# Editing a nanobody against a Pseudomonas DUF3077 protein

The target is a DUF3077 domain-containing protein from Pseudomonas.

Target sequence: MYSQPRHYPPGASKRFALEQNQRLFDKAFALQHAAYEMLERSDLDAETFSHYQALKTKAHNQAREAIEHLQLVDRDIA

Starting nanobody, numbered sequentially along the chain: QVQLVESGGGLVQAGGSLRLSCGASGTISSIVIIGWYRQASGKQRELVASIFRGDRTLYADSVKGRFTISRDNAKNTVYLQMNSLKPEDTAVYYCKADDRRDILNPDYWGQGTQVTVSS

Predicted complex (target, then binder):
């Protein structure tokens, strides 16, 4: 078994964690983009509207998780 | 921020008509959808009608054929023409805008306007 500590200078460790956090935000924005692309479909109907709402909810939840992760990154590195 | 102001509510007899207005102001370039919702006393808020880019529309089954949503882009205003009103249409009507720039809080709501339909 090996431990998971990273041997970075303090600034490098925070930088690496912030890069991972940016990936979480990128996922949230990709979900948001997908939601709004549903509204551009020519066959927009009640089902398509439901898919847009579901994707928008997923994007919101992913963004909230990314913010919670960012708060942990700031707290853990301080 | 987006600000929405509803107007046009009031008291009307069954069979009558009202036109609601929703004026949008502030930073509105990223609004992708504007819709009307209503909430009757003791009930959950429900979708009534939405208007999308390209003026495509979607209506709740309960209002199809009676209500028409439309937009005046020059005035940044969305209208809900309500015809053949019934007592069950009595509710507070809310305008909602979806602003895609705010991923955490994309939905902006007006304060609502009361519509009361008497028999």
């Amino acid at each position: 078994m090996y431990s998971q500590p990273r041997h970075y200078p303090p600034g490098a460790s925070k930088r690496f964690a912030l890069e991972q956090n940016q990936r979480l935000f990128d996922k949230a924005f990709a979900l948001q983009h997908a939601a709004y692309e549903m509204l551009e479909r020519s066959d927009l109907d009640a089902e398509t509207f439901s898919h847009y709402q579901a994707l928008k909810t997923k994007a919101h939840n992913q963004a909230r998780e990314a913010i919670e992760h960012l708060q942990l990154v700031d707290r853990d590195i301080a | 921020q987006v600000q929405l102001v509803e107007s046009g509510g009031g008291l009307v007899q069954a069979g009558g008509s009202l036109r609601l207005s929703c004026g949008a102001s502030g930073t509105i370039s990223s609004i992708v959808i504007i819709g009307w919702y209503r909430q009757a006393s003791g009930k959950q808020r429900e979708l009534v009608a939405s208007i999308f880019r390209g003026d495509r529309t979607l209506y709740a089954d309960s209002v199809k054929g009676r209500f028409t949503i439309s937009r005046d882009n020059a005035k940044n205003t969305v209208y809900l023409q309500m015809n053949s009103l019934k007592p069950e249409d009595t509710a507070v009507y809310y305008c909602k805008a979806d602003d895609r720039r705010d991923i955490l809080n994309p939905d902006y709501w007006g304060q609502g306007t009361q519509v009361t339909v008497s028999s």

All structures and binding outcomes here are computed predictions, not measurements.

## 1. Variant L104N

With the starting nanobody as the baseline, L104N lowers predicted affinity for the target. In the binder's CDR3 loop, L104 rests against the target's helical A63 and I67, and its backbone hydrogen-bonds to target H60. The variant cannot be placed reliably on the target. Asparagine is close to leucine in size, but its polar amide is probably a poor partner for this nonpolar patch. The starting nanobody remains the working design.

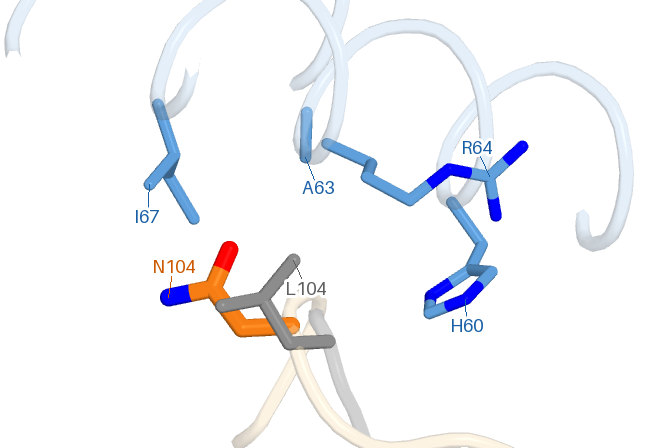
L104N, with the old side chain in gray, the new one in orange, and target H60, A63, R64 and I67 in blue. Here and below, any dashes link polar atoms that lie close in one sampled model; the text follows the consensus of the predictions, so the two can differ.

## 2. Variant R56F

If the binder is edited by R56F, it is expected to bind less strongly. R56, in CDR2, hydrogen-bonds to the backbone of target L39 and R41, where a helix gives way to a loop, and lies against target L44. No dependable pose emerges with phenylalanine. Its rigid ring cannot donate those bonds and may be awkward to fit beside the loop. The edit is dropped.

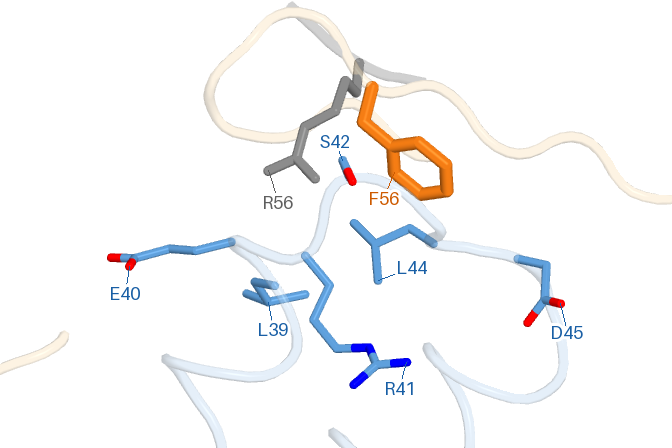
R56F beside target L39, E40, R41, S42, L44 and D45.

## 3. Variant R56G

With R56G in place, the modelled binder plausibly binds the target better. Glycine gives up the arginine's hydrogen bonds and only grazes target R41 and S42. Elsewhere, binder R53 gains packing and a salt bridge with target E40, and binder I34 meets target F49, while binder V32 and P106 lose their packing against target Y36 and K56, respectively.

Glycine and phenylalanine both remove the arginine's bonds, so that loss alone cannot decide the outcome. A small, flexible residue may let CDR2 settle in a way that a ring does not. R56G enters the working design.

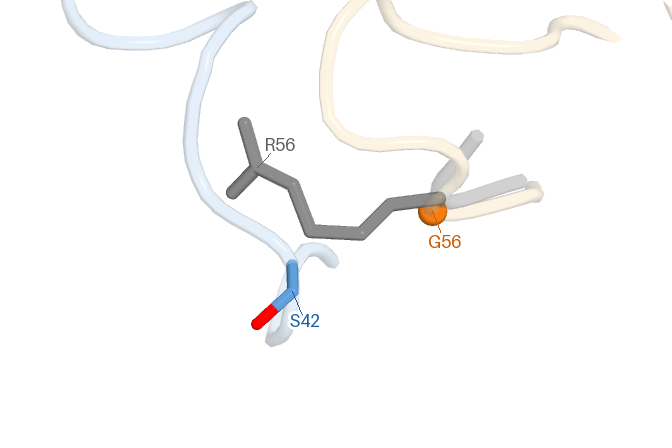
R56G near target S42, with the old binder laid onto the new pose.

## 4. Variant S50R/D98H/I103P

If S50R/D98H/I103P is introduced, the predicted verdict for binding is severe impairment. In the working design, CDR3's D98 hydrogen-bonds to target Y36 and Y52 and forms a salt bridge with target K56. Binder I103 nestles among target A28, F29, Q32, A59 and A63, whereas CDR2's S50 only brushes target F49.

The variant has no trustworthy pose. Histidine removes a negative charge, proline reshapes a hydrophobic anchor, and arginine adds bulk near an aromatic ring. Any of these could be responsible, and none is kept.

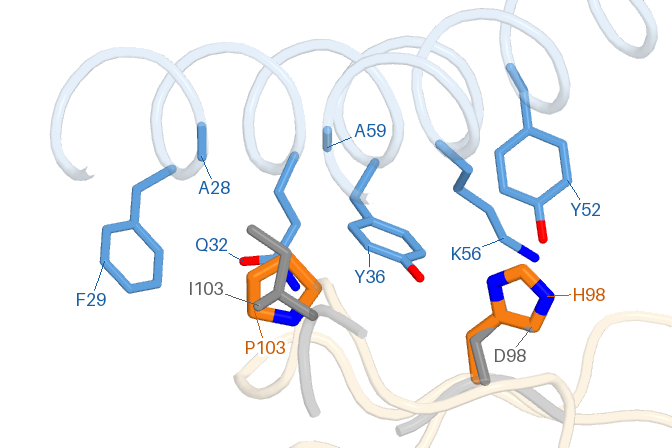
I103P and D98H among target A28, F29, Q32, Y36, Y52, K56 and A59, with the variant laid onto the earlier design's pose.

## 5. Variant I34Y

With I34Y, predicted binding goes down sharply. I34, in CDR1, makes a nonpolar contact with target F49, and the tyrosine variant finds no clear binding position. A larger ring with a polar tip may not fit the space that isoleucine occupies. I34 stays.

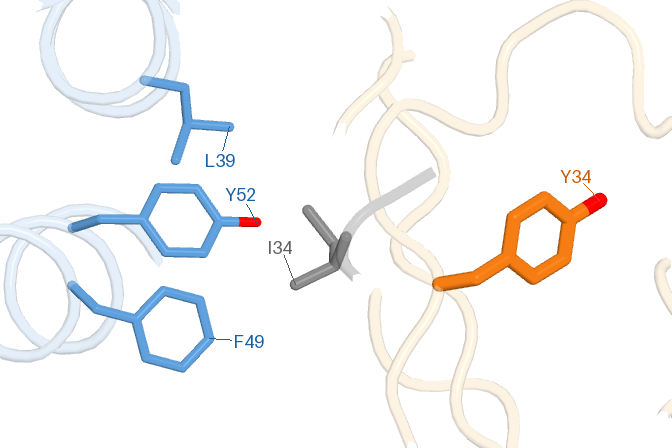
I34Y near target L39, F49 and Y52.

## 6. Variant R100E

Relative to the working design, R100E greatly lowers computed affinity. R100, in CDR3, lies against target Y36 and hydrogen-bonds through its backbone to target Q32. The variant's placement is uncertain, but a carboxylate is plausibly a poorer neighbor for the tyrosine ring, and it adds negative charge beside the binder's own D98, D99 and D102. The edit is set aside.

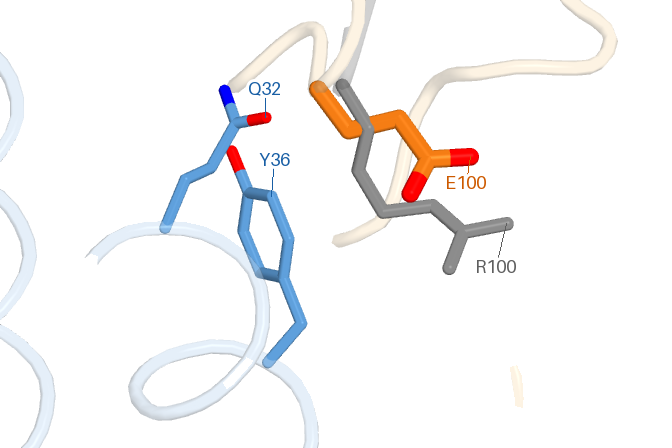
R100E beside target Q32 and Y36.

## 7. Variant R100G

Edited by R100G, the binder is predicted to bind much less strongly. Glycine could in principle keep the backbone bond to target Q32, but it has no side chain to cover target Y36, and no convincing complex results. Since glycine brings no negative charge, lost packing or a looser CDR3 may be enough to cause harm. The working design is unchanged.

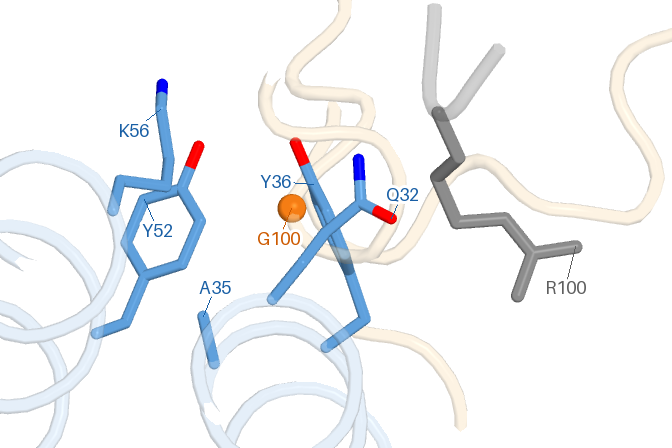
R100G near target Q32, A35, Y36, Y52 and K56, with the variant laid onto the earlier design's pose.

## 8. Variant G54S/T57L/P106V

With G54S/T57L/P106V in place, the prediction is for far worse binding. All three original residues make only glancing contact: CDR2's G54 with target L39 through S42, its neighbor T57 with target L44, and CDR3's P106 with target Y36 and K56. The variant lacks a reliable pose, and such light contacts do not explain the loss. Replacing glycine or proline may alter a loop's shape, but no edit is isolated here. All three are dropped.

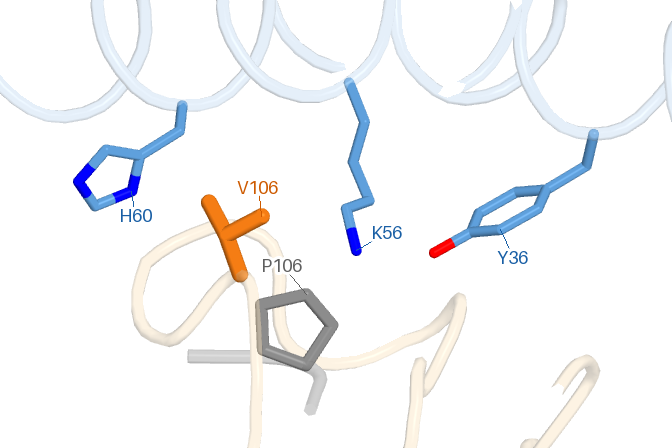
P106V near target Y36, K56 and H60.

## 9. Variant I34M

If I34M is introduced, the computed verdict is a large impairment of binding. Where isoleucine meets target F49, methionine holds no lasting contact. Binder R53 loses its salt bridge and packing with target E40, and binder D98 loses its hydrogen bond to target Y36. New contacts, from binder I33 to target L39 and Y52 and from the binder's I103 backbone to target H60, apparently do not compensate.

Together with I34Y, this suggests that position 34 suits a compact, branched side chain. Isoleucine is retained.

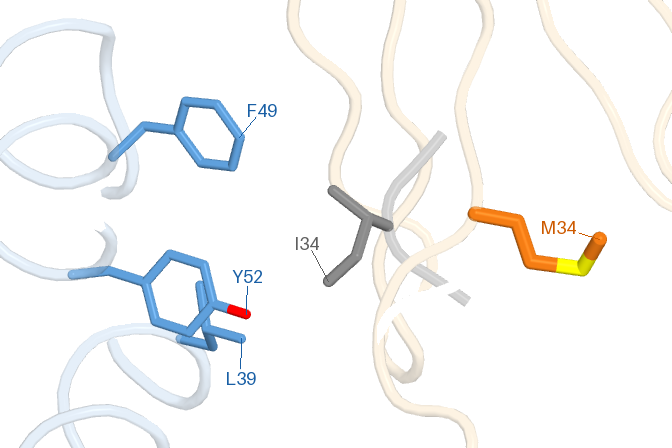
I34M near target L39, F49 and Y52.

## 10. Variant F52L/D98S/P106L

What happens to modelled binding with F52L/D98S/P106L is that it falls steeply. CDR2's F52 covers a hydrophobic patch of target L39, L44 and F49. Binder D98 bonds to target Y36, Y52 and K56, while binder P106 hardly reaches the target. The variant cannot be positioned with confidence. Leucine may cover the patch less fully, and serine cannot form the salt bridge, but the three effects are inseparable here. The set is discarded.

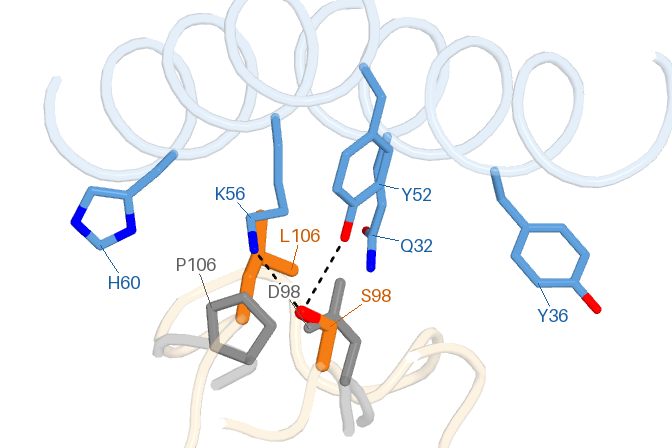
D98S and P106L with target Q32, Y36, Y52, K56 and H60.

## 11. Variant F52M/R53N/D102Q

With the working design as the baseline, F52M/R53N/D102Q strongly lowers predicted affinity. Next to the binder's F52, R53 makes a backbone-to-backbone hydrogen bond with target L39 and pairs with the charge of target E40. CDR3's D102 only skims target Q32. No settled pose is found for the variant. Losing the aromatic ring and the positive charge from CDR2 is a plausible cause, though neither is tested alone. None of the edits is carried forward.

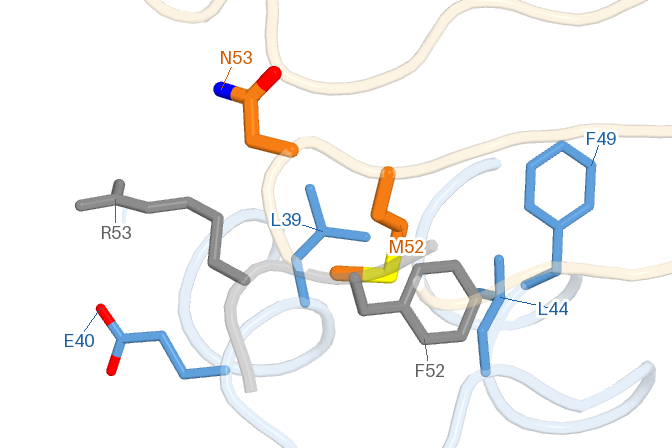
F52M and R53N beside target L39, E40, L44 and F49.

## 12. Variant R100P

If the binder is edited by R100P, it is expected to bind more strongly. Proline keeps the backbone hydrogen bond to target Q32 and the contact with target Y36, and also reaches target L39 and Y52. The pose shifts: binder I31 now meets target Y36, and binder I33 gains target L39 and F49. In exchange, binder I34, F52 and R53 lose their packing against target F49, L39 and E40, respectively.

Proline's compact ring probably fits this hydrophobic surface while restraining CDR3, a combination that neither glutamate nor glycine offers. R100P joins R56G in the working design.

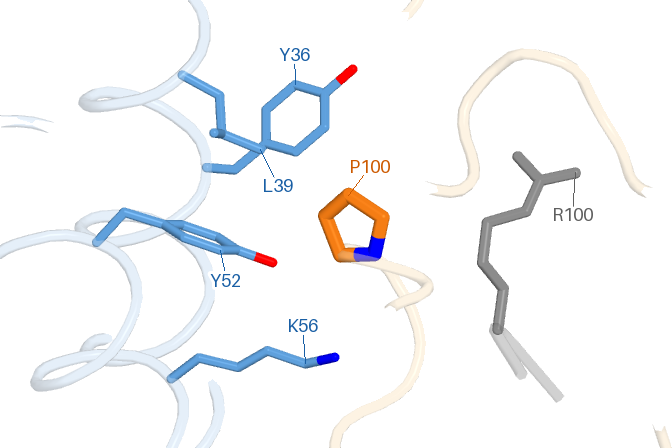
R100P among target Y36, L39, Y52 and K56, with the old binder laid onto the new pose.

## 13. Variant P106I

With P106I in place, the modelled binder plausibly binds worse. Proline only brushes target H60, whereas isoleucine lies against target K56 and H60 and hydrogen-bonds through its backbone to that lysine. Binder L104 also picks up contacts with target H60 and I67. However, binder I103 loses target F29, and binder D107 loses its salt bridge to target K56. The local gain may come at the cost of fit elsewhere in the loop. The edit is not kept.

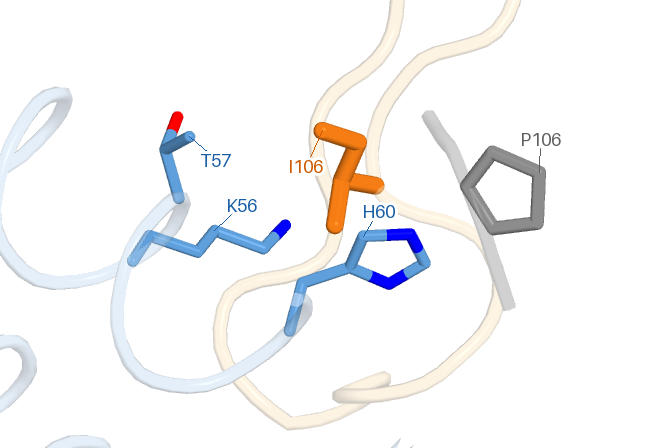
P106I beside target K56, T57 and H60.

## 14. Variant P100I

If P100I is introduced, the predicted result is severely impaired binding. Binder P100 sits against target Y36, L39 and Y52, and its replacement leaves no well-defined complex. Isoleucine is also hydrophobic, so proline's advantage probably depends on its shape or backbone restraint as well. P100 stays.

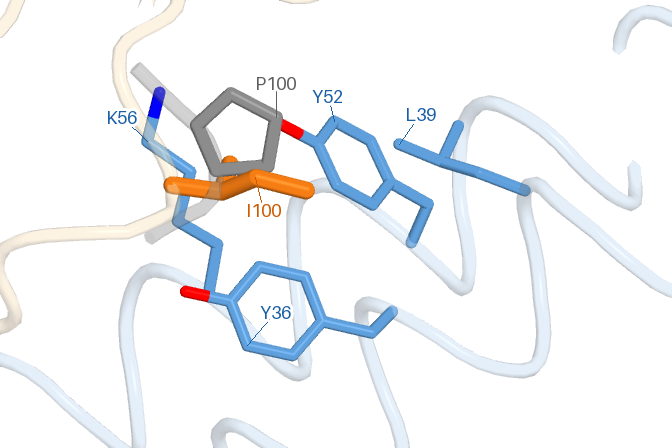
P100I among target Y36, L39, Y52 and K56.

## 15. Variant I33F/K96Q/P106V

With I33F/K96Q/P106V, computed binding goes down a long way. CDR1's I33 touches target L39, F49 and Y52, but phenylalanine there keeps no stable contact. In CDR3, positions 96 and 106 touch the target only lightly before and after.

The pose shifts, restoring the packing of binder I34, F52 and R53. Meanwhile, binder I31 and D98 lose their packing against target Y36 and Y52, respectively, and the binder's D99 backbone loses its bond to target K56. An oversized ring at position 33 could drive this, though the other edits may contribute. All three are dropped.

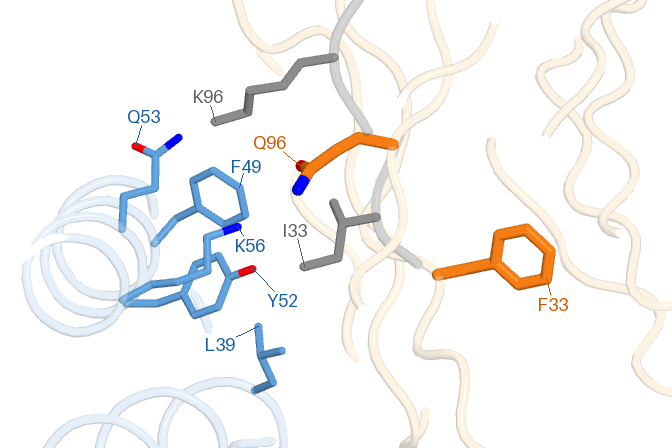
I33F and K96Q with target L39, F49, Y52, Q53 and K56.

## 16. Variant G56R/P106L/D107G

Against the working design, G56R/P106L/D107G raises predicted affinity. The restored binder R56 again bonds to the backbone of target L39 and R41 and leans on target L44, where glycine had no consistent contact. Binder L106 rests against target K56 and H60, while G107 gives up the aspartate's salt bridge to that lysine. Binder F52 regains target L39, and the backbones of binder D102 and L104 gain bonds to target K56 and H60, respectively.

Arginine may suit the pose adopted since R100P, or the other edits may outweigh its cost. This variant cannot tell which. All three edits are carried forward, undoing R56G.

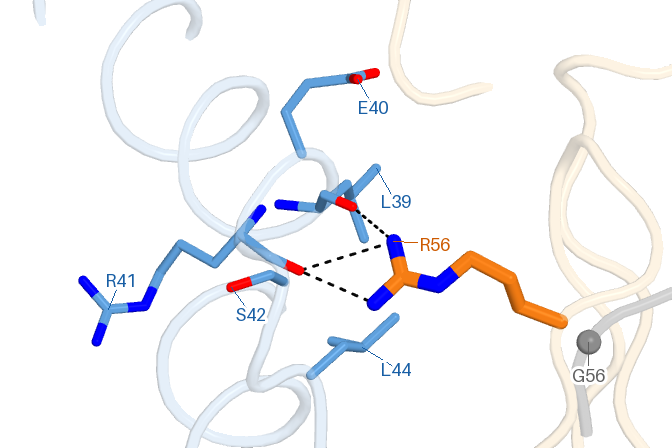
G56R beside target L39, E40, R41, S42 and L44.

## 17. Variant I103A

Edited by I103A, the binder is predicted to bind less strongly. Binder I103 spans target A28, F29, Q32, A59 and A63, with a backbone bond to target H60. Alanine keeps only the contact with target Q32, and its methyl group is probably too small to fill this largely nonpolar site. I103 is retained.

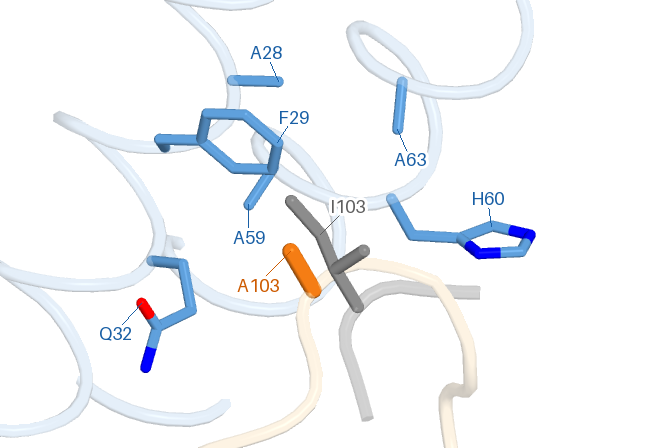
I103A among target A28, F29, Q32, A59, H60 and A63.

## 18. Variant L106P

With L106P in place, the prediction is for weaker binding. Proline still meets target H60 but loses leucine's contact with target K56. This reversal isolates one edit from variant 16 and supports a contribution from leucine, perhaps through packing along the lysine's hydrocarbon stem. Isoleucine reaches the same target residues in variant 13 yet fares worse than proline, so side-chain shape or the surrounding sequence probably matters too. L106 stays.

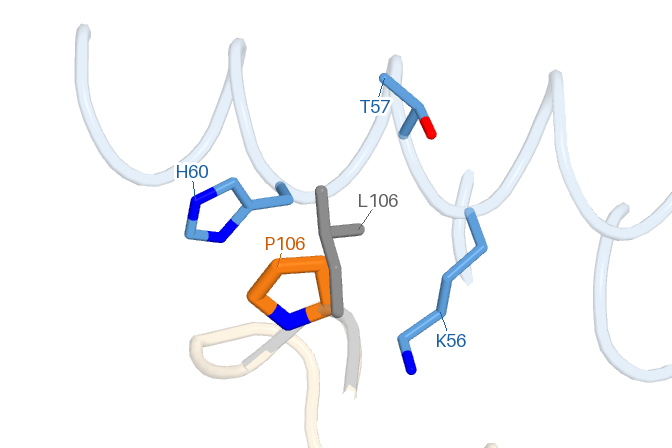
L106P beside target K56, T57 and H60.

## The final design

The best design is variant 16, which differs from the start by R100P/P106L/D107G and is predicted to bind far better.

Final sequence: QVQLVESGGGLVQAGGSLRLSCGASGTISSIVIIGWYRQASGKQRELVASIFRGDRTLYADSVKGRFTISRDNAKNTVYLQMNSLKPEDTAVYYCKADDPRDILNLGYWGQGTQVTVSS

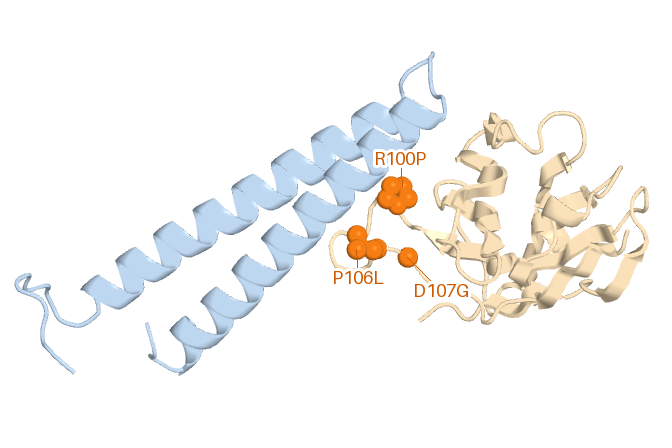
The whole final complex, with the target in pale blue, the binder in pale orange, and the side chains that differ from the start as orange spheres.

## What this target wants from a binder

The predictions favor a CDR3 that lays well-fitted nonpolar side chains against the target's helices: proline at 100 against target Y36, L39 and Y52, isoleucine at 103 in the site around target F29 and A59, leucine at 104 by target I67, and leucine at 106 along target K56 and H60. The loop's backbone adds hydrogen bonds to target Q32, K56 and H60.

The favored design also covers the patch around target F49 with hydrophobic binder residues I33, L47, F52 and L58. Acidic binder D98 pairs with target K56, basic binder R53 pairs with target E40, and binder R56 bonds to the target's backbone. These preferences are less certain because they rest on contacts and combined edits, and glycine is preferred at binder position 56 in the starting sequence.

In the binder, the predictions disfavor glutamate, glycine or isoleucine at 100, a small residue at 103, a polar amide at 104 and phenylalanine at 56. They also disfavor tyrosine or methionine in place of I34, although both are tested before the pose shifts. Throughout, they favor shape and fit across the whole loop over added hydrophobicity alone.